Student: The target is CtrA, a cell cycle response regulator from Alphaproteobacteria, with this sequence: MDVDGKPVHLTGKEYQMLELLSLRKGTTLTKEMFLNHLYGGMDEPELKIIDVFICKLRKKLSEVTGGENYIETVWGRGYVLRDPAPAEQTDGPRLALRA

The starting nanobody, numbered sequentially along its chain, is: QVQLVESGGGLVQPGGSLRLSCAASGSIADAWLHGWYRQAPGKQRELVAHILKDGRTEYADSVKGRFTISRDNAKNTVYLQMNSLKPEDTAVYYCNELVFDDDDDDDDDYEYIDSWGQGTQVTVSS

Predicted starting complex, target first:
Amino acid sequence: MDVDGKPVHLTGKEYQMLELLSLRKGTTLTKEMFLNHLYGGMDEPELKIIDVFICKLRKKLSEVTGGENYIETVWGRGYVLRDPAPAEQTDGPRLALRA
Amino acid sequence: QVQLVESGGGLVQPGGSLRLSCAASGSIADAWLHGWYRQAPGKQRELVAHILKDGRTEYADSVKGRFTISRDNAKNTVYLQMNSLKPEDTAVYYCNELVFDDDDDDDDDYEYIDSWGQGTQVTVSS
Repeated sequence: MDVDGKPVHLTGKEYQMLELLSLRKGTTLTKEMFLNHLYGGMDEPELKIIDVFICKLRKKLSEVTGGENYIETVWGRGYVLRDPAPAEQTDGPRLALRA
Repeated sequence: QVQLVESGGGLVQPGGSLRLSCAASGSIADAWLHGWYRQAPGKQRELVAHILKDGRTEYADSVKGRFTISRDNAKNTVYLQMNSLKPEDTAVYYCNELVFDDDDDDDDDYEYIDSWGQGTQVTVSS
């Protein structure tokens, strides 16, 4: 996975989290939606695991972007992926998923 | 792996305050999440508060504005400051820690250690 052309190593669960955030960019996603995406309704862990996965994702994204914050917490609701305040300098995808 | 020991519970009148402490047997710096849960007799254990490694917090609606979770990494201790206590806050309070194995090379699974203390009783009664 690349961020601004730099590779970022994500675990399988972290990749799936970011995949859902990217597909639904601009939409607030609940912790339950993340669990369904990651586990398909099978052997689901507690919701707190989603908060930890978000914390891990934020750290990895911040390290490669020099502190940019792409994932917002909407308190009481969940999480949403947004672009940082633009420069809007490159309208192309900034988070690229690749196998 | 880490042992967690809660303290600071007791009997208090409505409107009163208590500060719970959760002493860890080792470093808490590697933990991704600490939490406080509570369980009243005959009820399921419920979330009270979480604090994440980056310092962000989350609270149950029933305690927002009254309770504050915090950590002191130098003392390996997690705290729960409970103000404006109500009879419905009566429960056994449990400390929780989550540690993840970030070096797991299996992309389909995460391994984590979910550690719990033995609990401390809080009773709010007039």

Tutor: Every structure and outcome here comes from a computed prediction of the interface, not from a measurement.

Student: The first step is L98→R + Y110→W in the binder's CDR3. L98 lies against target K48 and I49, and Y110 against target K13 and F53. What happens?

Tutor: The pair is predicted to weaken binding greatly. The variant has no reliable placement, so its contacts are unknown. A positive arginine beside target K48 is a plausible problem, since like charges repel.

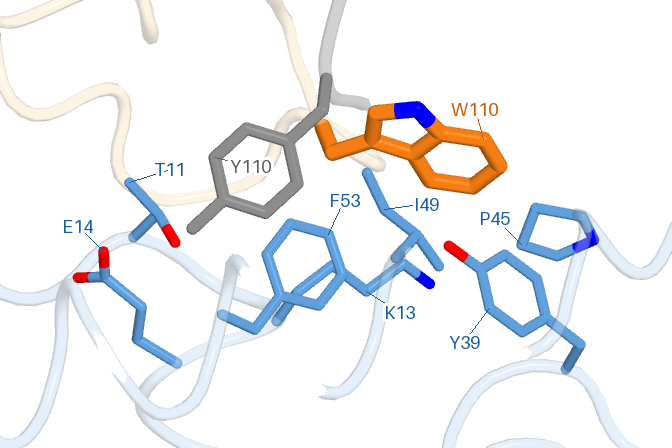
Y110→W near target K13, I49 and F53, with the old side chain gray, the new one orange and target residues blue. In every panel, a dashed line is a polar contact in that particular model; the description keeps to bonds found in a majority of the models.

Student: What about L52→H + Y112→V? In CDR2, L52 touches target D51 and V52, while Y112 in CDR3 covers target I49.

Tutor: The modelled interaction gets much weaker, and the binder's position becomes uncertain. Histidine is more polar than leucine and valine much shorter than tyrosine, so both may cost nonpolar contact with this target helix.

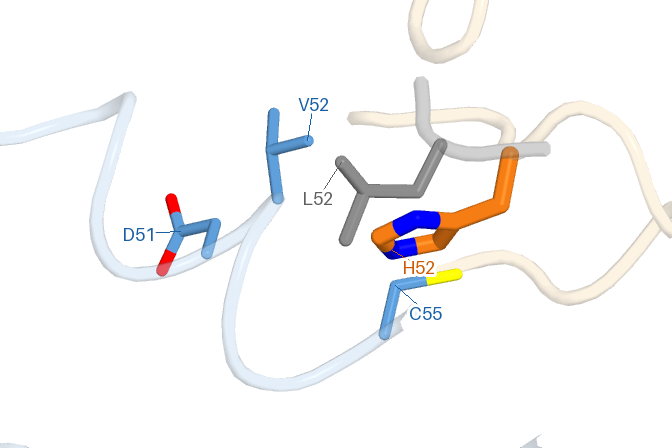
L52→H beside target D51, V52 and C55.

Student: L52→K + L98→T replaces the leucine on target D51 and V52 and the one on target K48 and I49. How does it fare?

Tutor: It is computed to be strongly unfavorable. Lysine could in principle pair with target D51, but no dependable structure emerges to support that. Making both leucines polar probably sacrifices hydrophobic packing.

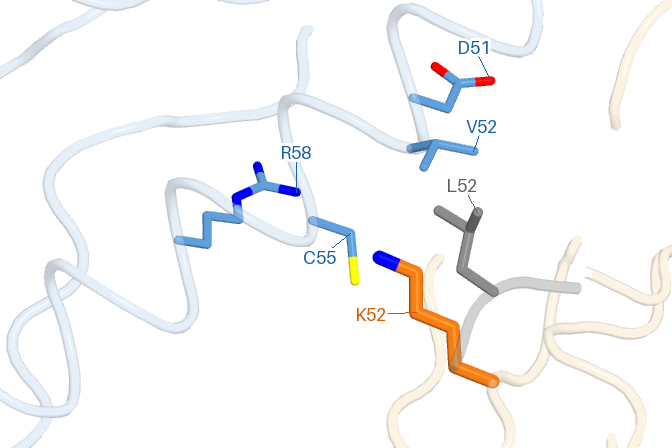
L52→K with target D51, V52, C55 and R58.

Student: Next is D107→E + Y112→N in CDR3. D107 only grazes target G12 and K13, and Y112 rests on target I49.

Tutor: This is expected to be a weaker binder, with no clear docking position. Glutamate keeps the charge at a marginal contact, so I suspect the loss of the ring over target I49, though the edits aren't tested separately.

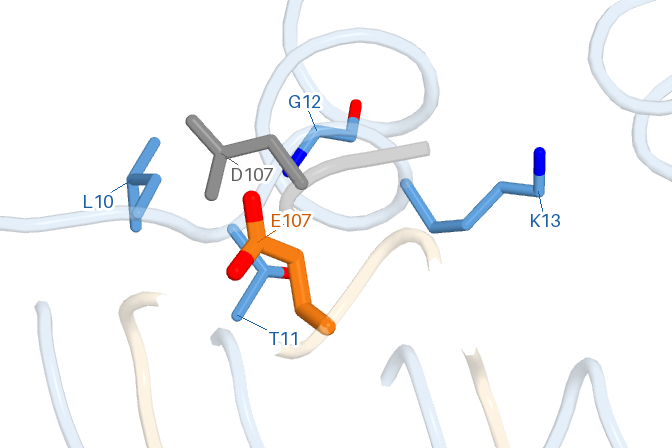
D107→E near target T11, G12 and K13, with the variant laid onto the earlier design's pose.

Student: And W32→T + D54→M? W32 in CDR1 spans target V52, C55 and K56, and D54 in CDR2 also meets that cysteine.

Tutor: Together they are predicted to weaken binding sharply. The new contacts can't be read with confidence, but threonine seems too small to cover a turn of helix as tryptophan does.

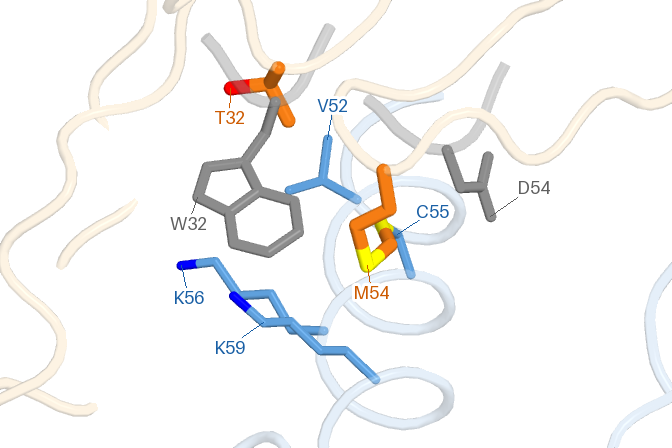
W32→T + D54→M around target V52, C55, K56 and K59.

Student: What does R56→N + L98→F do? R56 in CDR2 hydrogen-bonds to target T73 and presses against target R58, another positive residue. L98 touches target K48 and I49.

Tutor: The modelled interaction is about unchanged, so the starting design remains the running best. N56 just brushes target R58, F98 sits on target I49 and V52, and binder H50 gains a hydrogen bond to target D51. Relief from repulsion may offset the lost contacts, and position 98 appears to tolerate a larger hydrophobic group.

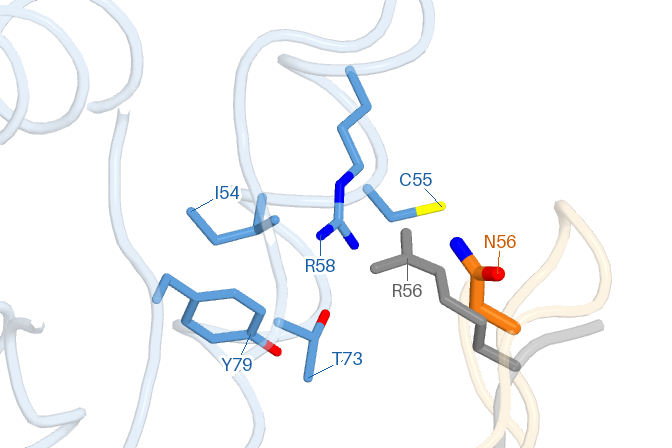
R56→N among target C55, R58, T73 and Y79.

Student: D54→L + D102→W replaces two aspartates. D54 touches target C55, and D102 in CDR3 forms a salt bridge with target K56. What is the result?

Tutor: That step is computed to be unfavorable, and it leaves the binding geometry unresolved. Removing two negative charges near a lysine-rich helix may hurt, or the added bulk may fit poorly.

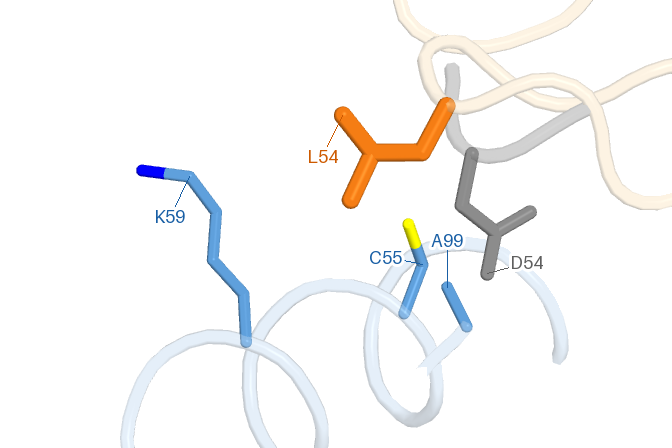
D54→L near target C55 and K59.

Student: W32→F + Y110→F keeps both positions aromatic. W32 contacts target V52, C55 and K56, and Y110 contacts target K13 and F53. How does it compare?

Tutor: It is expected to be a far weaker binder. With no trustworthy pose, I can only infer that aromatic character isn't enough at one or both sites. Phenylalanine is smaller than either residue and lacks their hydrogen-bonding groups.

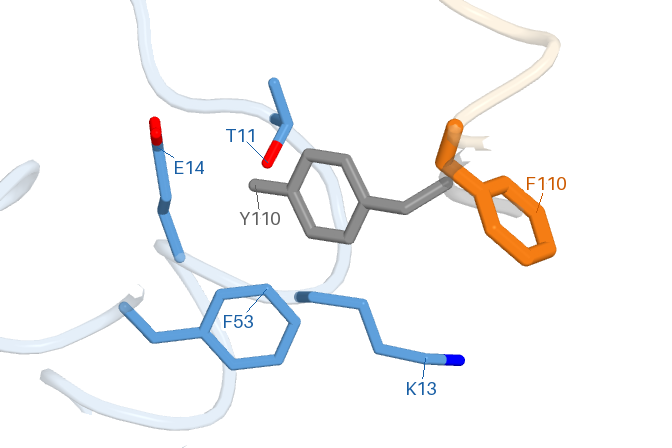
Y110→F near target K13, E14 and F53, with the variant laid onto the earlier design's pose.

Student: Then comes D102→L + Y110→W, changing the salt bridge partner of target K56 and the tyrosine on target K13 and F53.

Tutor: This is computed to be roughly neutral and isn't kept. L102 makes no lasting contact, while W110 lies against target T11 and F53. The salt bridge seems dispensable in this pairing. Since tryptophan is tolerated at 110 here, L98→R becomes the likelier cause of the first step's result.

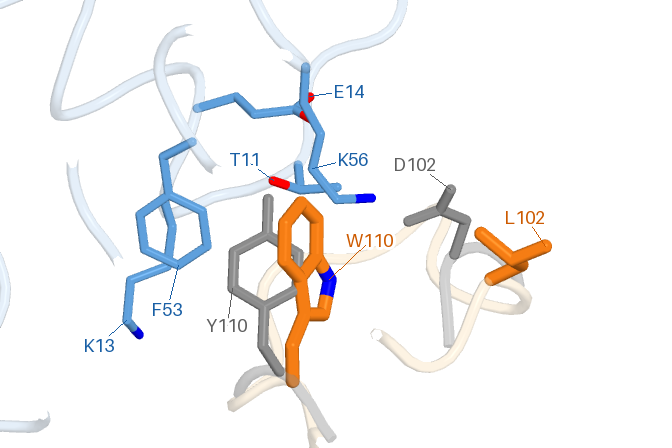
D102→L + Y110→W with target T11, K13, F53 and K56.

Student: How about R56→N + F100→M? R56 contacts target R58 and T73, and F100 in CDR3 sits among target I49, V52, F53 and K56.

Tutor: The pair is predicted to strengthen binding and becomes the running best. M100 reaches the same target residues, and N56 hardly meets target R58. Flexible methionine may fit the patch better while asparagine removes a repulsion. R56→N brings no net gain alongside L98→F, however, and neither edit is tested alone.

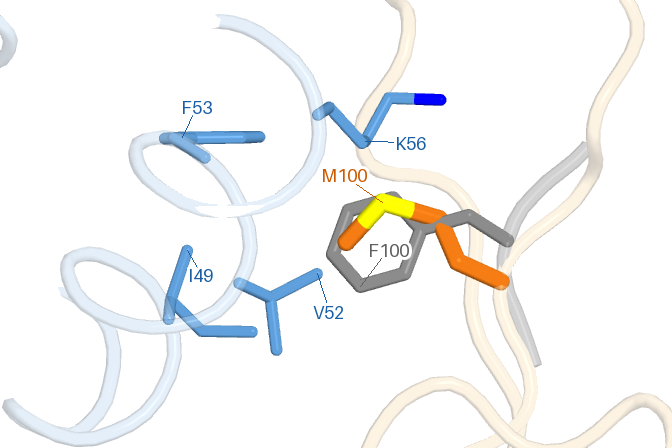
F100→M against target I49, V52, F53 and K56.

Student: With those carried forward, what of L52→F + D114→G? L52 now touches target D51, V52 and C55. D114 in CDR3 forms a salt bridge with target K48, close to the negative target E46.

Tutor: The modelled interaction gets far weaker, and no convincing complex forms. The ring may crowd the helix, while glycine gives up the salt bridge and could loosen the base of CDR3.

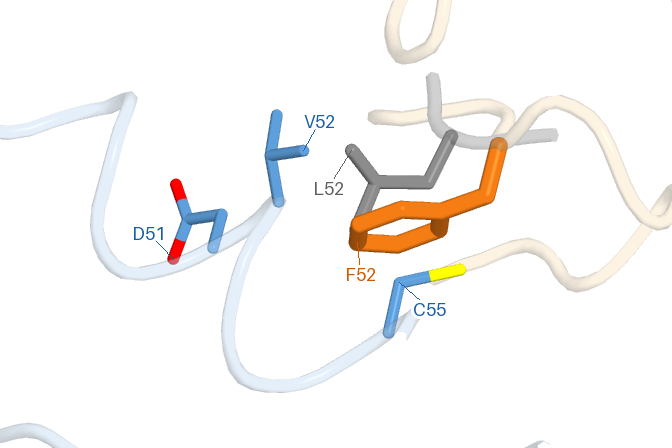
L52→F beside target D51, V52 and C55.

Student: M100→A + D114→E shortens the residue on target I49, V52, F53 and K56, and lengthens the one paired with target K48. What follows?

Tutor: The variant is expected to be a weaker binder. A100 loses steady contact, while E114 keeps the salt bridge and stays near target E46. Binder N96 and L98 let go of target K48, although binder Y37 gains a hydrogen bond to it and binder Y110 reaches target K56. The vacated hydrophobic patch is a likely cost.

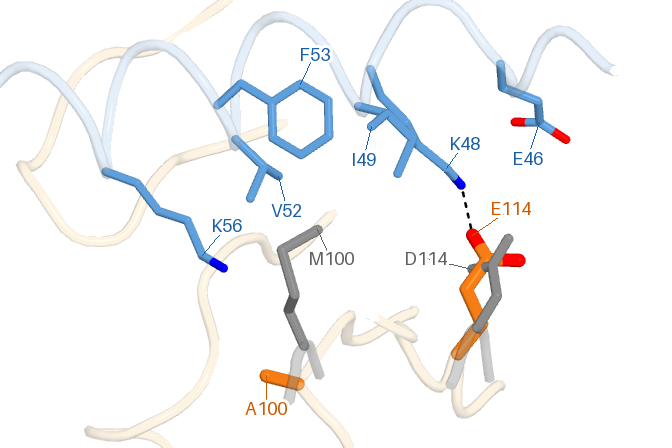
M100→A + D114→E with target E46, K48, I49, V52, F53 and K56.

Student: And D104→G + D107→E in CDR3? D104 has no consistent partner, and D107 now rests on target G12.

Tutor: Predicted binding stays about the same, so neither edit is carried forward. The G104 backbone hydrogen-bonds to target H9, and E107 only skims target G12. These small changes may cancel, or simply matter little.

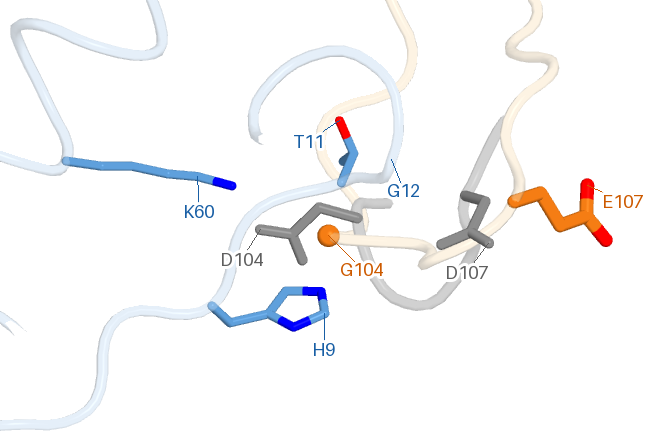
D104→G + D107→E near target H9, T11, G12 and K60.

Student: L52→W + D104→R changes that same free aspartate, along with the leucine on target D51, V52 and C55. How does it do?

Tutor: It is computed to be highly unfavorable, with no credible placement. Histidine, lysine, phenylalanine and tryptophan at 52 all accompany large predicted losses. That suggests a snug site suited to leucine, although each comes with a second edit.

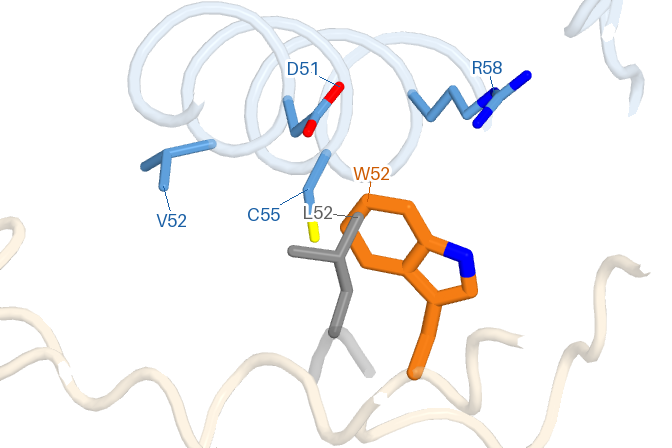
L52→W with target D51, V52, C55 and R58.

Student: What about E58→D + V99→T? E58 in CDR2 forms a salt bridge with target K31 but sits near the negative target D51. V99 in CDR3 makes no regular contact.

Tutor: The modelled interaction gets much stronger, making this the running best. D58 settles against target T73 and W75 and hydrogen-bonds to the backbone of target G76. Target W75 also gains a hydrogen bond with the binder's T57 backbone and packing from binder Y59. Binder H50 meets target D51, while binder L33 and M100 release target V52 and F53, respectively. The shorter acid may let CDR2 nestle against the target loop, though an indirect effect of T99, still out of contact, can't be excluded.

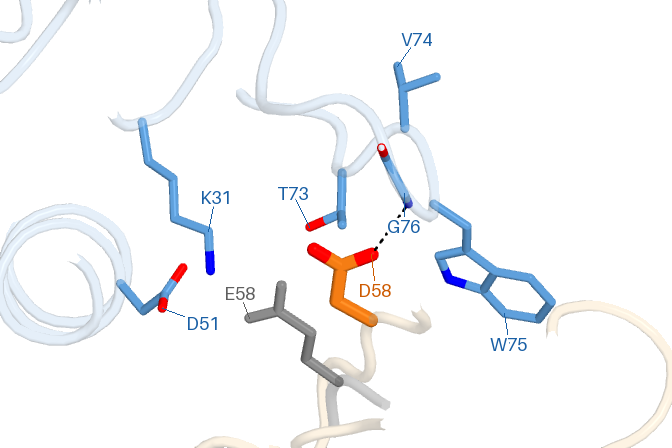
E58→D among target K31, D51, T73, W75 and G76.

Student: From there, the step is K53→M + D58→Y. K53 in CDR2 lightly touches target C55, and D58 holds target T73, W75 and G76.

Tutor: This is predicted to weaken binding severely. Neither new residue keeps a contact, and binder T57 and Y59 lose their backbone hydrogen bonds to the target loop. Binder L33, Y37 and H50 gain contacts elsewhere, apparently without compensating. Tyrosine is probably too large for the space aspartate occupies.

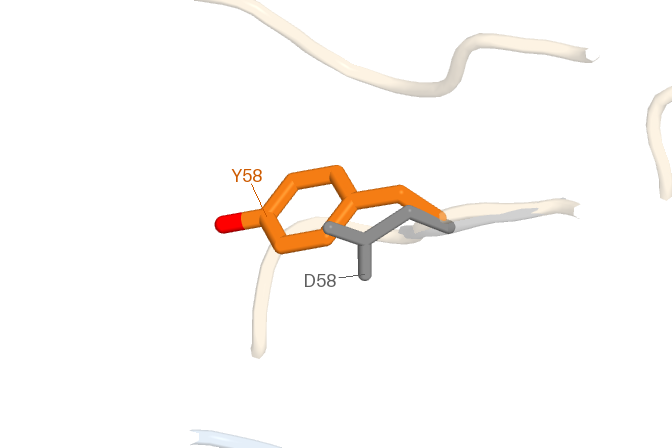
D58→Y with the old binder laid onto the new pose and no target residue close enough to draw.

Student: What happens with D54→Q + Y59→L? D54 touches target C55. Y59 in CDR2 leans on target W75, and its backbone hydrogen-bonds to that of target G76.

Tutor: A much weaker binder is expected, and its pose is too uncertain to interpret. Leucine may be a poor substitute for a ring against tryptophan. Every step replacing D54 also fares worse, so either edit could be responsible.

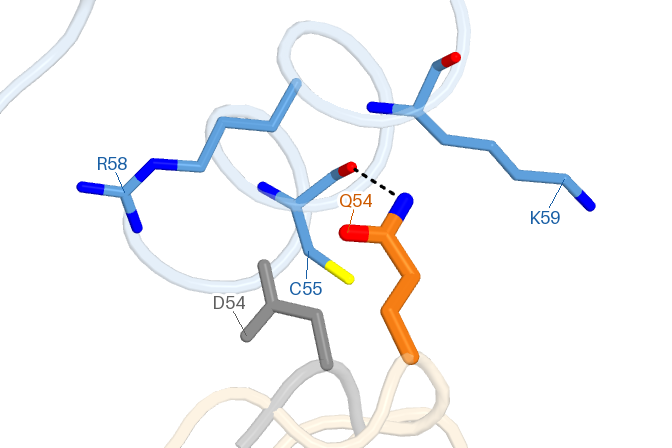
D54→Q near target C55, R58 and K59.

Student: Consider N96→I + D108→E in CDR3. N96 hydrogen-bonds to target K48. D108 lies against target G12 and K13, hydrogen-bonding to their backbone and to target T11.

Tutor: The combination is computed to be very unfavorable. I96 touches target K48 without the hydrogen bond, E108 disengages, and the binder shifts. Binder D58 leaves target T73 and G76 for target K31, and binder T57 loses its bond to target W75. The short polar side chains may set an alignment on which CDR2 also depends.

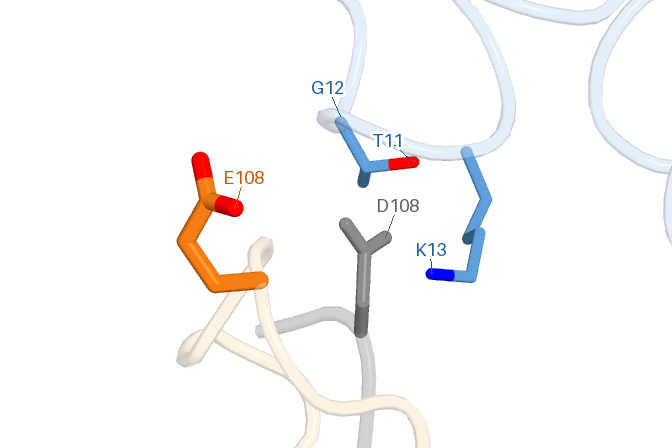
D108→E beside target T11, G12 and K13.

Student: And T57→I + D114→E? T57 in CDR2 bonds to target W75 through its backbone, and D114 pairs with target K48 near target E46.

Tutor: The modelled interaction gets weaker. Both the backbone bond and the salt bridge survive, and target K48 gains packing from E114 and a hydrogen bond from binder Y37. The contacts don't explain this loss.

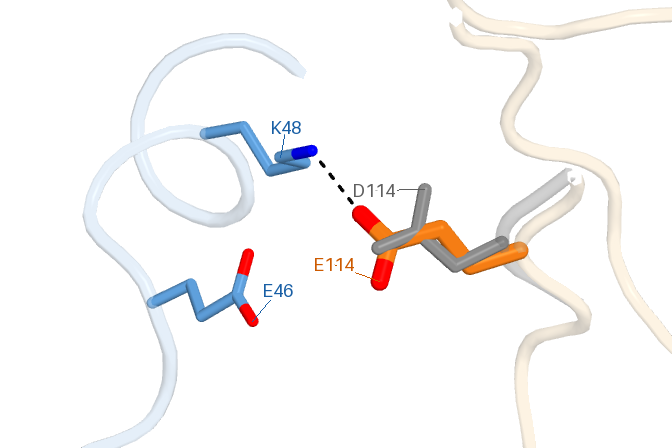
D114→E with target E46 and K48.

Student: Which design is best overall?

Tutor: The one carrying R56→N + E58→D + V99→T + F100→M. It has a confidently predicted interface and is expected to be a much stronger binder than the start. Its sequence is: QVQLVESGGGLVQPGGSLRLSCAASGSIADAWLHGWYRQAPGKQRELVAHILKDGNTDYADSVKGRFTISRDNAKNTVYLQMNSLKPEDTAVYYCNELTMDDDDDDDDDYEYIDSWGQGTQVTVSS

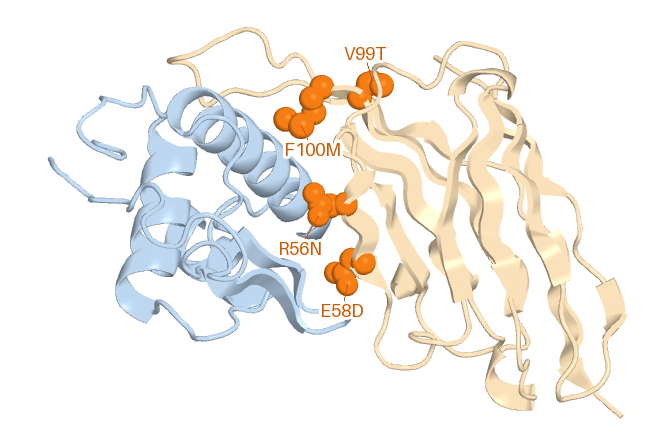
The whole final complex, with the target pale blue, the binder pale orange and side chains that differ from the start as orange spheres.

Student: So what does this target want from a binder?

Tutor: The predictions favor contact with three regions, though paired edits make the preference at any single position an inference.

Along the target helix from K48 to K56, they favor hydrophobic side chains of the proper size: tryptophan at binder position 32, leucine at 52, leucine or phenylalanine at 98, methionine at 100, tyrosine or tryptophan at 110, and tyrosine at 112. Around that patch, binder N96 and D114 give target K48 polar partners, and binder D54 sits on target C55.

At the target loop around W75 and G76, they favor a close approach by CDR2, with a short aspartate at 58, tyrosine at 59, and backbone hydrogen bonds from 57 and 59. Nearby, a neutral asparagine at 56 avoids facing target R58 with a like charge. At target T11 to K13, where a helix begins and backbone amides are available, they favor aspartate at binder position 108.

The predictions argue against shrinking binder residues 32, 100 or 112, putting polar or aromatic groups at 52, placing a positive charge at 98, or adding bulk at 58. They also favor aspartate over glutamate at 58, 108 and 114, which suggests that a side chain's length matters here even when its charge is preserved.